Designing an antibody Fv against a Bordetella carboxymuconolactone decarboxylase family protein

The target is a carboxymuconolactone decarboxylase family protein from an unclassified Bordetella, possibly a single domain of it: MNRGNSQPVLEAMRSEFPFLADATEAYALGDVWGRTVLDDRTRQIAAVAAFAAMGETGMMSVHAGYALNIGVPAEELKEAIYLVTVTSGFPPAIAASQALSKVIAQHAVTPGGKQK

The starting Fv, numbered sequentially along each chain: VH: QVQLQQSDAELVKPGASVKISCKASGYDLTEYASHWAKQKPEQGLEWIGYISAAADLTKYNEKFKGKATLTADKSSSTAYMQLNSLTSEDSAVYFCKRTGEYHWGQGTTLTVSS VL: DIQMTQSPASLSVSVGETVTITCRASENIGLQLAWYQQKQGKSPQLLVYAADDLADGVPSRFSGSGSGTQYSLKINSLQSEDFGSYYCQHSESQEWTFGGGTRLEIK

Modelled complex:
């Protein structure tokens, strides 16, 4: 489970929605992300694909950053986006590809998951 | 506070092997890949490779395949680089670096001398 | 393999001058370029990432620019603490490539 840095989306909502932030942290980050049947690489690639298919490029970008932090090659994340063309069509895949390109560029020179 | 503490300088003979350590503190070693770089005296930096225990990935610069072996120990929060069949060309300062923007290890000087 | 050609190899300048260091990639690297400063006997320190974004705590006299295959680091009003070595770095798919470095000496 990723326990290093606070999730940026979570921290942005903490002041106005403290219950939601606390519940997300305890359940999603603690209980769900702490499971071990999937290794961390598989889990992050799956999360990237799921958020990309939903059109949730903000959350997709967060998980793409986590994947790159643990050393997942950018090419594997691109392959996940390609699958979205089959599952959801080209519009969400194109949006995801644009967001992923930004994450890759930022990570290539400041890898670590911190926002700037 | 994130810190990467590397093992002490080494003086070794040609043909030997050496294992350089990089102990991580202030973060979870399994959340970030660990990279290694070589810097010969008064020369530039060369990337050696990286290891991620979390992703079960190790990747090497082609120049260092067979020369360097990267491992990591989650329980001690330490990444390792072993260098084999040492020659004078391996004399250099070796750095570890976490993925991220802040910190390199302090460097480990390796001197290979007959 | 992507090659990074950095120039000049060394430069001797006075405090207060403006310095430009360049880095040329053998192919388009899409802004995936960082600049580092290294003082003698120390580890490299990040100055610029994503070609033109300043790292935290870096003085505004430093700036990065460029696109495609051509990138530059500019230091305005050079200060005595700016001497040392400078490196560009490209990273793609977790693989890193460094430029040959520029030694900046202050006269």
């Amino acid at each position: 489970m990723n326990r290093g840095n606070s999730q940026p989306v979570l921290e942005a909502m903490r002041s106005e929605f403290p219950f939601l932030a606390d519940a997300t942290e305890a359940y999603a980050l603690g209980d769900v992300w702490g499971r071990t049947v999937l290794d961390d690489r598989t889990r992050q690639i799956a999360a990237v694909a799921a958020f990309a298919a939903m059109g949730e490029t903000g959350m997709m970008s967060v998980h793409a950053g986590y994947a790159l932090n643990i050393g997942v090659p950018a090419e594997e994340l691109k392959e996940a986006i390609y699958l979205v063309t089959v599952t959801s069509g080209f519009p969400p895949a194109i949006a995801a590809s644009q967001a992923l390109s930004k994450v890759i560029a930022q990570h290539a020179v400041t890898p670590g998951g911190k926002q700037k | 506070q994130v810190q990467l503490q590397q093992s002490d300088a080494e003086l070794v003979k040609p043909g030997a092997s050496v294992k350089i350590s990089c102990k991580a503190s202030g973060y979870d070693l399994t959340e970030y890949a660990s990279h290694w770089a070589k810097q010969k005296p008064e020369q530039g930096l060369e990337w050696i490779g990286y290891i991620s225990a979390a992703a079960d990935l190790t990747k090497y610069n082609e120049k260092f395949k067979g020369k360097a072996t990267l491992t990591a120990d989650k329980s001690s929060s330490t990444a390792y680089m072993q260098l084999n069949s040492l020659t004078s060309e391996d004399s250099a300062v070796y750095f570890c670096k976490r993925t991220g923007e802040y910190h390199w290890g302090q460097g480990t000087t390796l001197t290979v001398s007959s | 393999d992507i090659q990074m050609t950095q120039s000049p190899a060394s430069l001797s300048v006075s405090v207060g001058e403006t310095v430009t260091i360049t880095c040329r990639a053998s192919e388009n690297i899409g802004l995936q370029l960082a600049w580092y400063q290294q003082k003698q006997g120390k580890s490299p320190q990040l100055l610029v990432y994503a070609a033109d974004d300043l790292a935290d705590g870096v003085p505004s006299r430093f700036s990065g620019s460029g696109s495609g295959t051509q990138y530059s680091l500019k230091i305005n009003s050079l200060q005595s603490e700016d001497f040392g070595s400078y490196y560009c770095q490209h990273s793609e798919s977790q693989e890193w490539t460094f430029g040959g470095g520029t030694r900046l000496e202050i006269k």

All structures and effects on binding here come from computation, not from experiment.

Problem. Can a variant with heavy-chain G100->N and light-chain Q32->A and S91->T out-bind the starting sequence?

Solution. Yes, by a wide predicted margin, and it becomes the parent sequence. The start has no reliable binding position, but now N100, in CDR-H3, lies against the target's N69, H107 and P111 and hydrogen-bonds to the backbone at H107, T110 and P111. Light-chain T91 bonds to the backbone of target A105 and touches A108, while A32 only grazes the target. Small polar side chains suit exposed backbone, though no mutation can take sole credit.

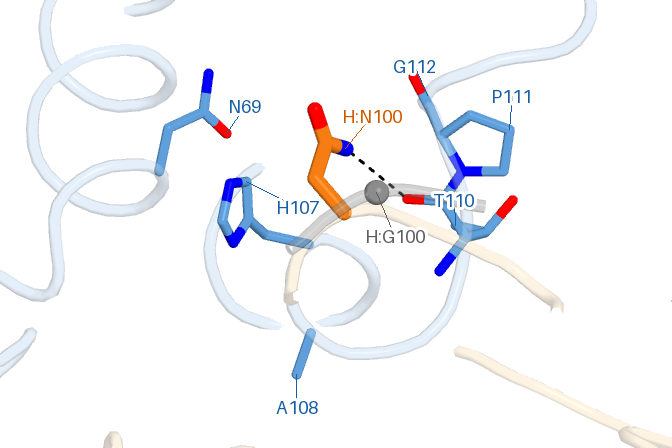
Heavy-chain G100->N near target N69, H107 and P111, with the old side chain gray, the new one orange and the target blue. Here and below, any dashes link polar atoms that lie close in one sampled model; the description keeps to bonds found in a majority of the models.

Problem. Will the target be bound less tightly after heavy-chain Y27->A and light-chain Y49->W?

Solution. Yes, less tightly, the prediction says, so the parent sequence stays. Heavy-chain position 27 makes no lasting contact either way. Light-chain Y49, a framework residue, rests on target Q106, whereas tryptophan meets V109, T110 and P111. Heavy-chain K97 and N100 each lose a bond to the target's backbone, so the larger ring may displace this loop.

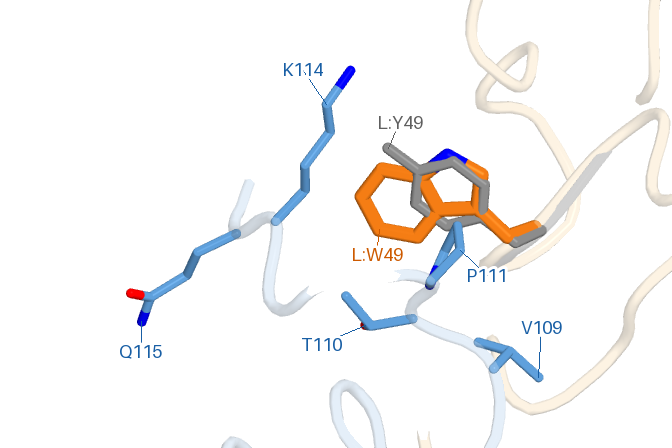
Light-chain Y49->W near target V109, T110 and P111, with the old binder laid onto the new pose.

Problem. Is any binding penalty expected from heavy-chain T30->R and S52->R?

Solution. Yes, a large one: the variant has no dependable pose and is dropped. In the parent sequence, T30 just brushes target I70, but S52, in CDR-H2, sits against I70 and hydrogen-bonds to its backbone. Arginine is probably too long for that close fit, although either mutation could be responsible.

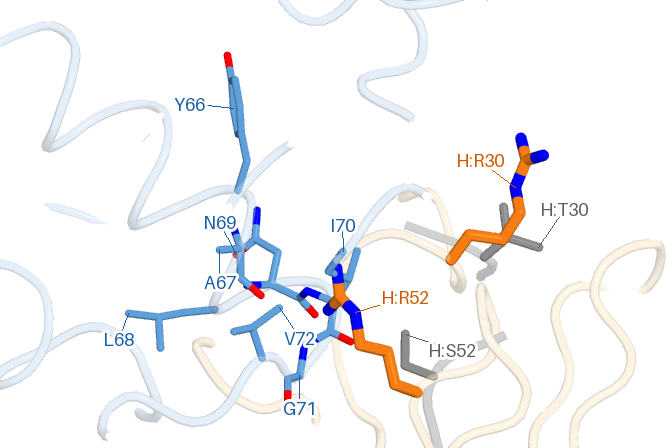
Heavy-chain S52->R and T30->R laid onto the earlier pose, near target N69, I70 and G71.

Problem. Does a variant with heavy-chain A54->R and T99->F hold on to the target more tightly?

Solution. In the model, yes, and it is the new parent sequence. R54 keeps alanine's contact with target I70 and reaches the acidic D40 to form a salt bridge. F99 gives up threonine's hydrogen bond to target H107, but covers L68 and A108 as well as N69 and H107. The charge pair, the broader nonpolar surface or both may explain the gain.

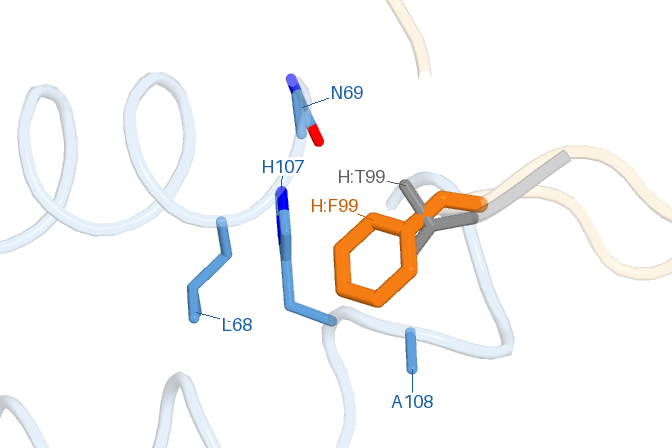
Heavy-chain T99->F beside target L68, N69, H107 and A108.

Problem. Compare the parent sequence with a variant carrying heavy-chain Y32->R and light-chain D56->N and T91->P. Which is predicted to bind more tightly?

Solution. The parent sequence, by far, and we keep it. The variant finds no trustworthy pose. Y32 had rested on target N69, D56 had a salt bridge with K114, and T91 bonded to the backbone of I104 and A105. Asparagine lacks the charge and proline cannot donate a hydrogen bond, so there are several plausible causes.

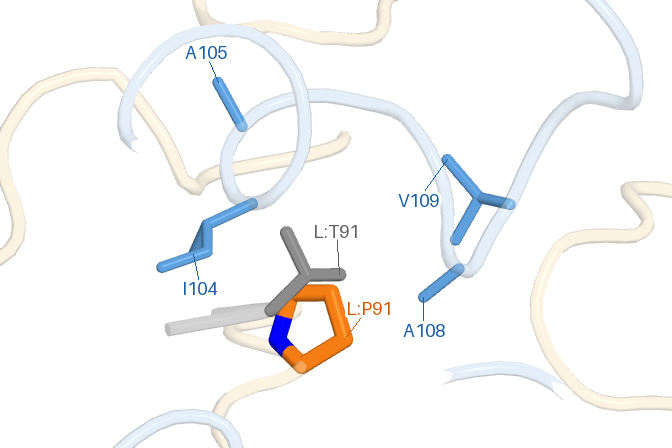
Light-chain T91->P laid onto the earlier pose, near target I104, A105 and A108.

Problem. After heavy-chain E31->Y and N100->Y and light-chain D53->Y, does the Fv bind more or less avidly?

Solution. Far less avidly, by prediction, with no settled pose, so the parent sequence stands. E31 and D53 had only skimmed the target, whereas N100 was hydrogen-bonded to its H107, A108 and T110. A bulky ring in place of that compact amide is the likeliest culprit, but it is not tested alone.

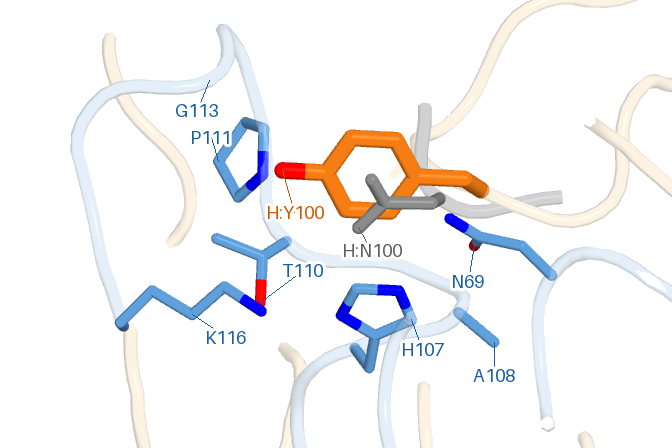
Heavy-chain N100->Y near target H107, A108, T110 and P111.

Problem. Can a variant with heavy-chain A55->L and E101->S out-bind the parent sequence?

Solution. Yes, it is predicted to, and it takes over as the parent sequence. A55 touched only target I70, while leucine extends to D40 and R41 too, plausibly burying more surface. Position 101 grazes the target from A108 to P111 with either side chain, so contacts do not reveal what serine contributes. The gain comes even though heavy-chain Y102 loses a backbone bond with target V109.

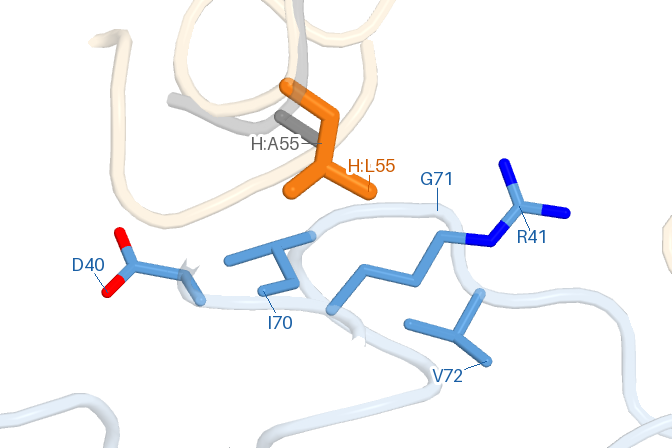
Heavy-chain A55->L beside target D40, R41 and I70.

Problem. Will the target be bound less tightly after heavy-chain F99->V and light-chain A50->N and D56->N?

Solution. Yes, modelled binding weakens, and the variant is discarded. Of phenylalanine's partners, valine retains only target N69, and neighboring heavy-chain N100 loses its hydrogen bonds to H107 and A108. Light-chain A50 had nestled against target A105 with a backbone hydrogen bond, which N50 lacks. Position 56 is peripheral before and after. Valine may be too small for its site, and asparagine too large for position 50.

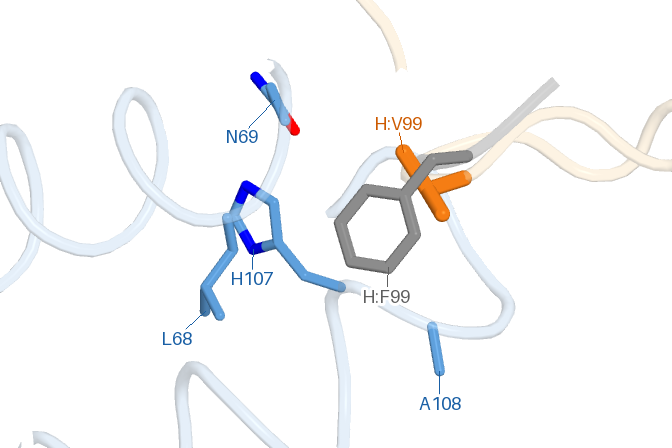
Heavy-chain F99->V beside target L68, N69, H107 and A108.

Problem. Is there any binding penalty from heavy-chain S101->H and light-chain L33->P?

Solution. Yes, a penalty is predicted, so neither is kept. Histidine skims the same target loop as serine. Proline loses leucine's faint contact with target A105, and light-chain A32 and T91 both let go of I104. Proline may distort CDR-L1, but these modest changes do not settle the cause.

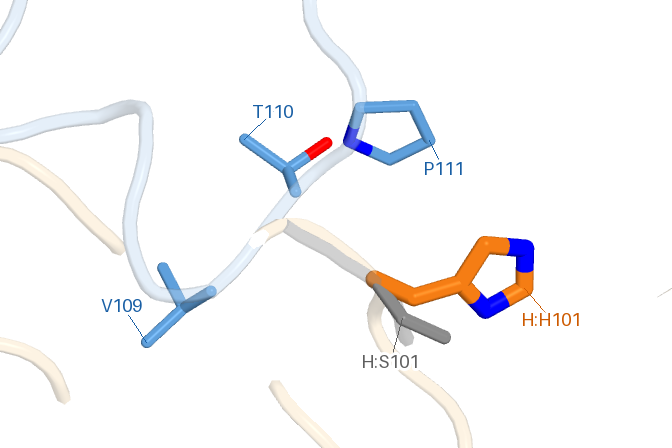
Heavy-chain S101->H near target V109, T110 and P111.

Problem. Does a variant with heavy-chain Y102->P and light-chain S93->T hold on more tightly?

Solution. Seemingly not; its predicted grip stays similar, and the parent sequence remains. Y102 hydrogen-bonds to target T110 and lies against T110 and P111, which proline merely brushes. T93 adds a faint touch on target E75. The tyrosine's contacts apparently matter less than their appearance suggests.

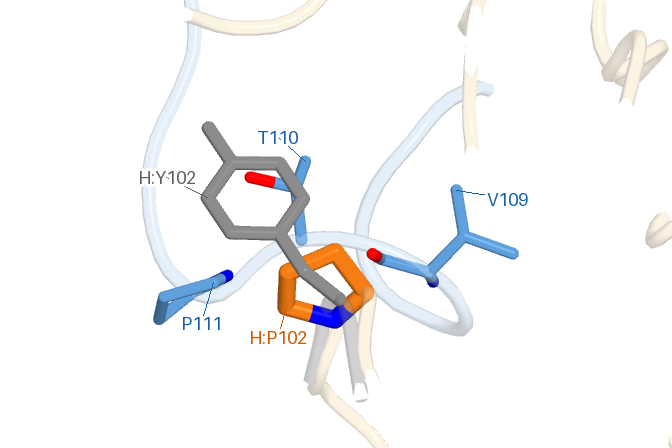
Heavy-chain Y102->P near target V109, T110 and P111.

Problem. Compare the parent sequence with a variant carrying heavy-chain F99->L and light-chain Y49->I and D53->N. Which binds more tightly?

Solution. The parent sequence, by a large computed margin, so it stays. L99 no longer reaches target L68, and heavy-chain N100 loses bonds to the backbone of H107 and T110. As with valine, a smaller residue at 99 may leave N100 poorly supported. I49 keeps tyrosine's contacts with target Q106 and T110 and adds V109, while position 53 has no stable contact either way. The contacts do not fully explain so large a drop.

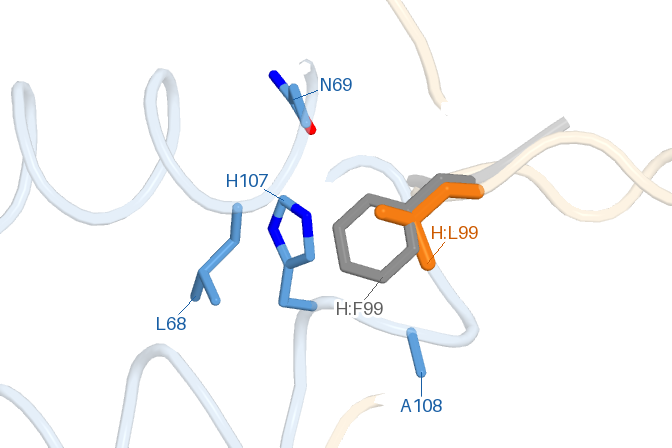
Heavy-chain F99->L beside target L68, N69, H107 and A108.

Problem. After heavy-chain S34->M and light-chain E92->W, does the Fv bind more or less avidly?

Solution. Apparently neither; predicted binding is about unchanged, and we keep the parent sequence. Heavy-chain position 34 stays out of steady contact. In CDR-L3, E92 forms a salt bridge with target K78. Tryptophan instead leans on K78, S101 and I104 and bonds to K78 through its own backbone, while light-chain Q94 shifts its bonding from target V72 and A74 to E75. The added surface may offset the lost charge pair.

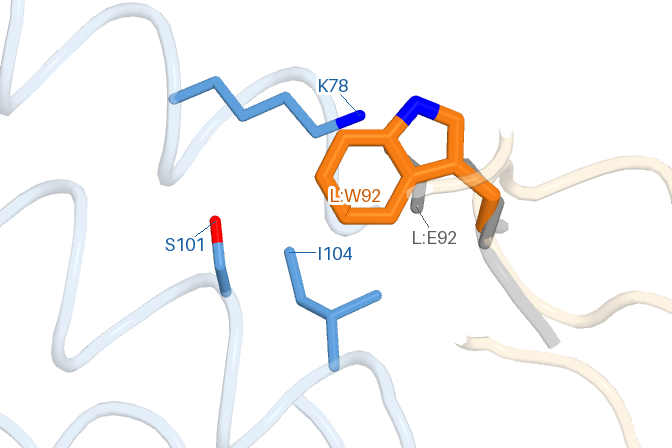
Light-chain E92->W beside target K78, S101 and I104.

Problem. Can a variant with light-chain L31->K and Y49->K out-bind the parent sequence?

Solution. No, it falls far short in the prediction and is set aside. Position 31 grazes target A105 either way. K49 keeps target T110 but loses Q106, and light-chain contacts with I104 and A74 also go. Added positive charge may be unwelcome near the target's lysine-bearing tail. Tryptophan, isoleucine and lysine at 49 all appear in weaker variants, suggesting a preference for tyrosine, though each comes with other mutations.

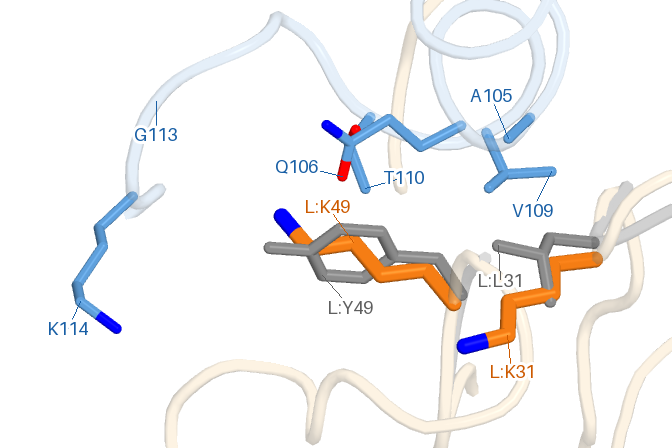
Light-chain Y49->K and L31->K near target A105, Q106, T110 and K114.

Problem. Will the target be bound less tightly after heavy-chain L57->T and N100->G and light-chain Q94->Y?

Solution. Yes, less tightly in the model, and the parent sequence is retained. Glycine keeps only the backbone bond with target A108, losing asparagine's bonds to H107 and T110. Y94 still meets target P73 but lacks glutamine's bonds to the backbone of V72 and A74. T57 loses only slight contacts with target R41 and G71. Removing two amides that satisfy exposed backbone probably accounts for the loss.

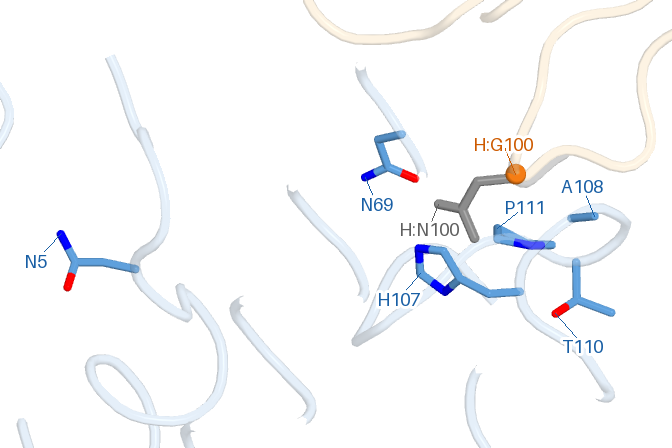
Heavy-chain N100->G near target H107, A108, T110 and P111.

Problem. Is any binding penalty expected from heavy-chain A33->S and light-chain S93->T?

Solution. None, and no bonus either, so the parent sequence is unchanged. Heavy-chain position 33 bonds to target N69 backbone to backbone, which serine does as well as alanine. T93 again just brushes target E75. Light-chain T91 loses its bond to target I104, as in the other ties, so that bond seems dispensable.

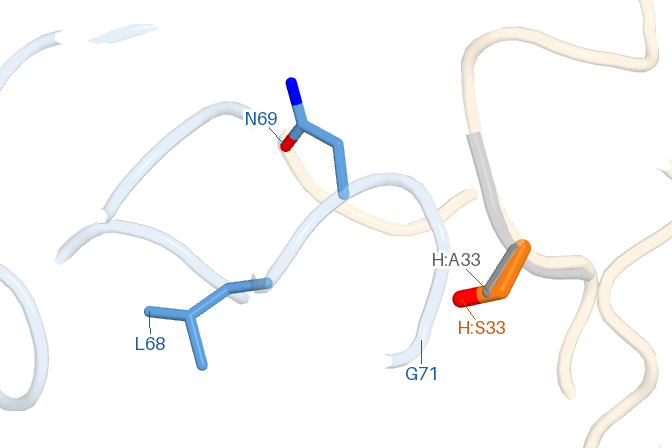
Heavy-chain A33->S near target L68, N69 and G71.

The best design carries heavy-chain A54->R, A55->L, T99->F, G100->N and E101->S with light-chain Q32->A and S91->T, and is predicted to bind far better than the start: VH: QVQLQQSDAELVKPGASVKISCKASGYDLTEYASHWAKQKPEQGLEWIGYISARLDLTKYNEKFKGKATLTADKSSSTAYMQLNSLTSEDSAVYFCKRFNSYHWGQGTTLTVSS VL: DIQMTQSPASLSVSVGETVTITCRASENIGLALAWYQQKQGKSPQLLVYAADDLADGVPSRFSGSGSGTQYSLKINSLQSEDFGSYYCQHTESQEWTFGGGTRLEIK

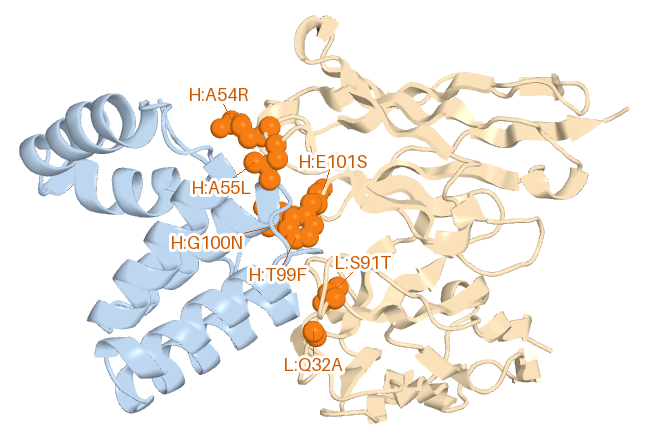
The final complex, with the target pale blue, the binder pale orange and side chains that differ from the start as orange spheres.

What does this target want? The predictions favor a binder that grips both L68 to A74 and I104 to P111, largely through hydrogen bonds to the target's backbone. At the center, they favor an aromatic ring at heavy-chain 99, spanning target L68, N69, H107 and A108, next to a compact amide at heavy-chain 100. In CDR-H2 they favor a small hydroxyl at 52, arginine at 54 facing target D40, and leucine at 55 over R41 and I70. On the light chain, they favor small residues at 32 and 50, tyrosine at 49, threonine at 91 and glutamine at 94.

Heavy-chain 33 and 102 and light-chain 92 and 93 appear tolerant of the substitutions tried. Since mutations always come in groups, the warnings are inferences: avoid shrinking heavy-chain 99, replacing heavy-chain N100 or light-chain Y49, crowding heavy-chain 52, or placing proline at light-chain 33 or 91.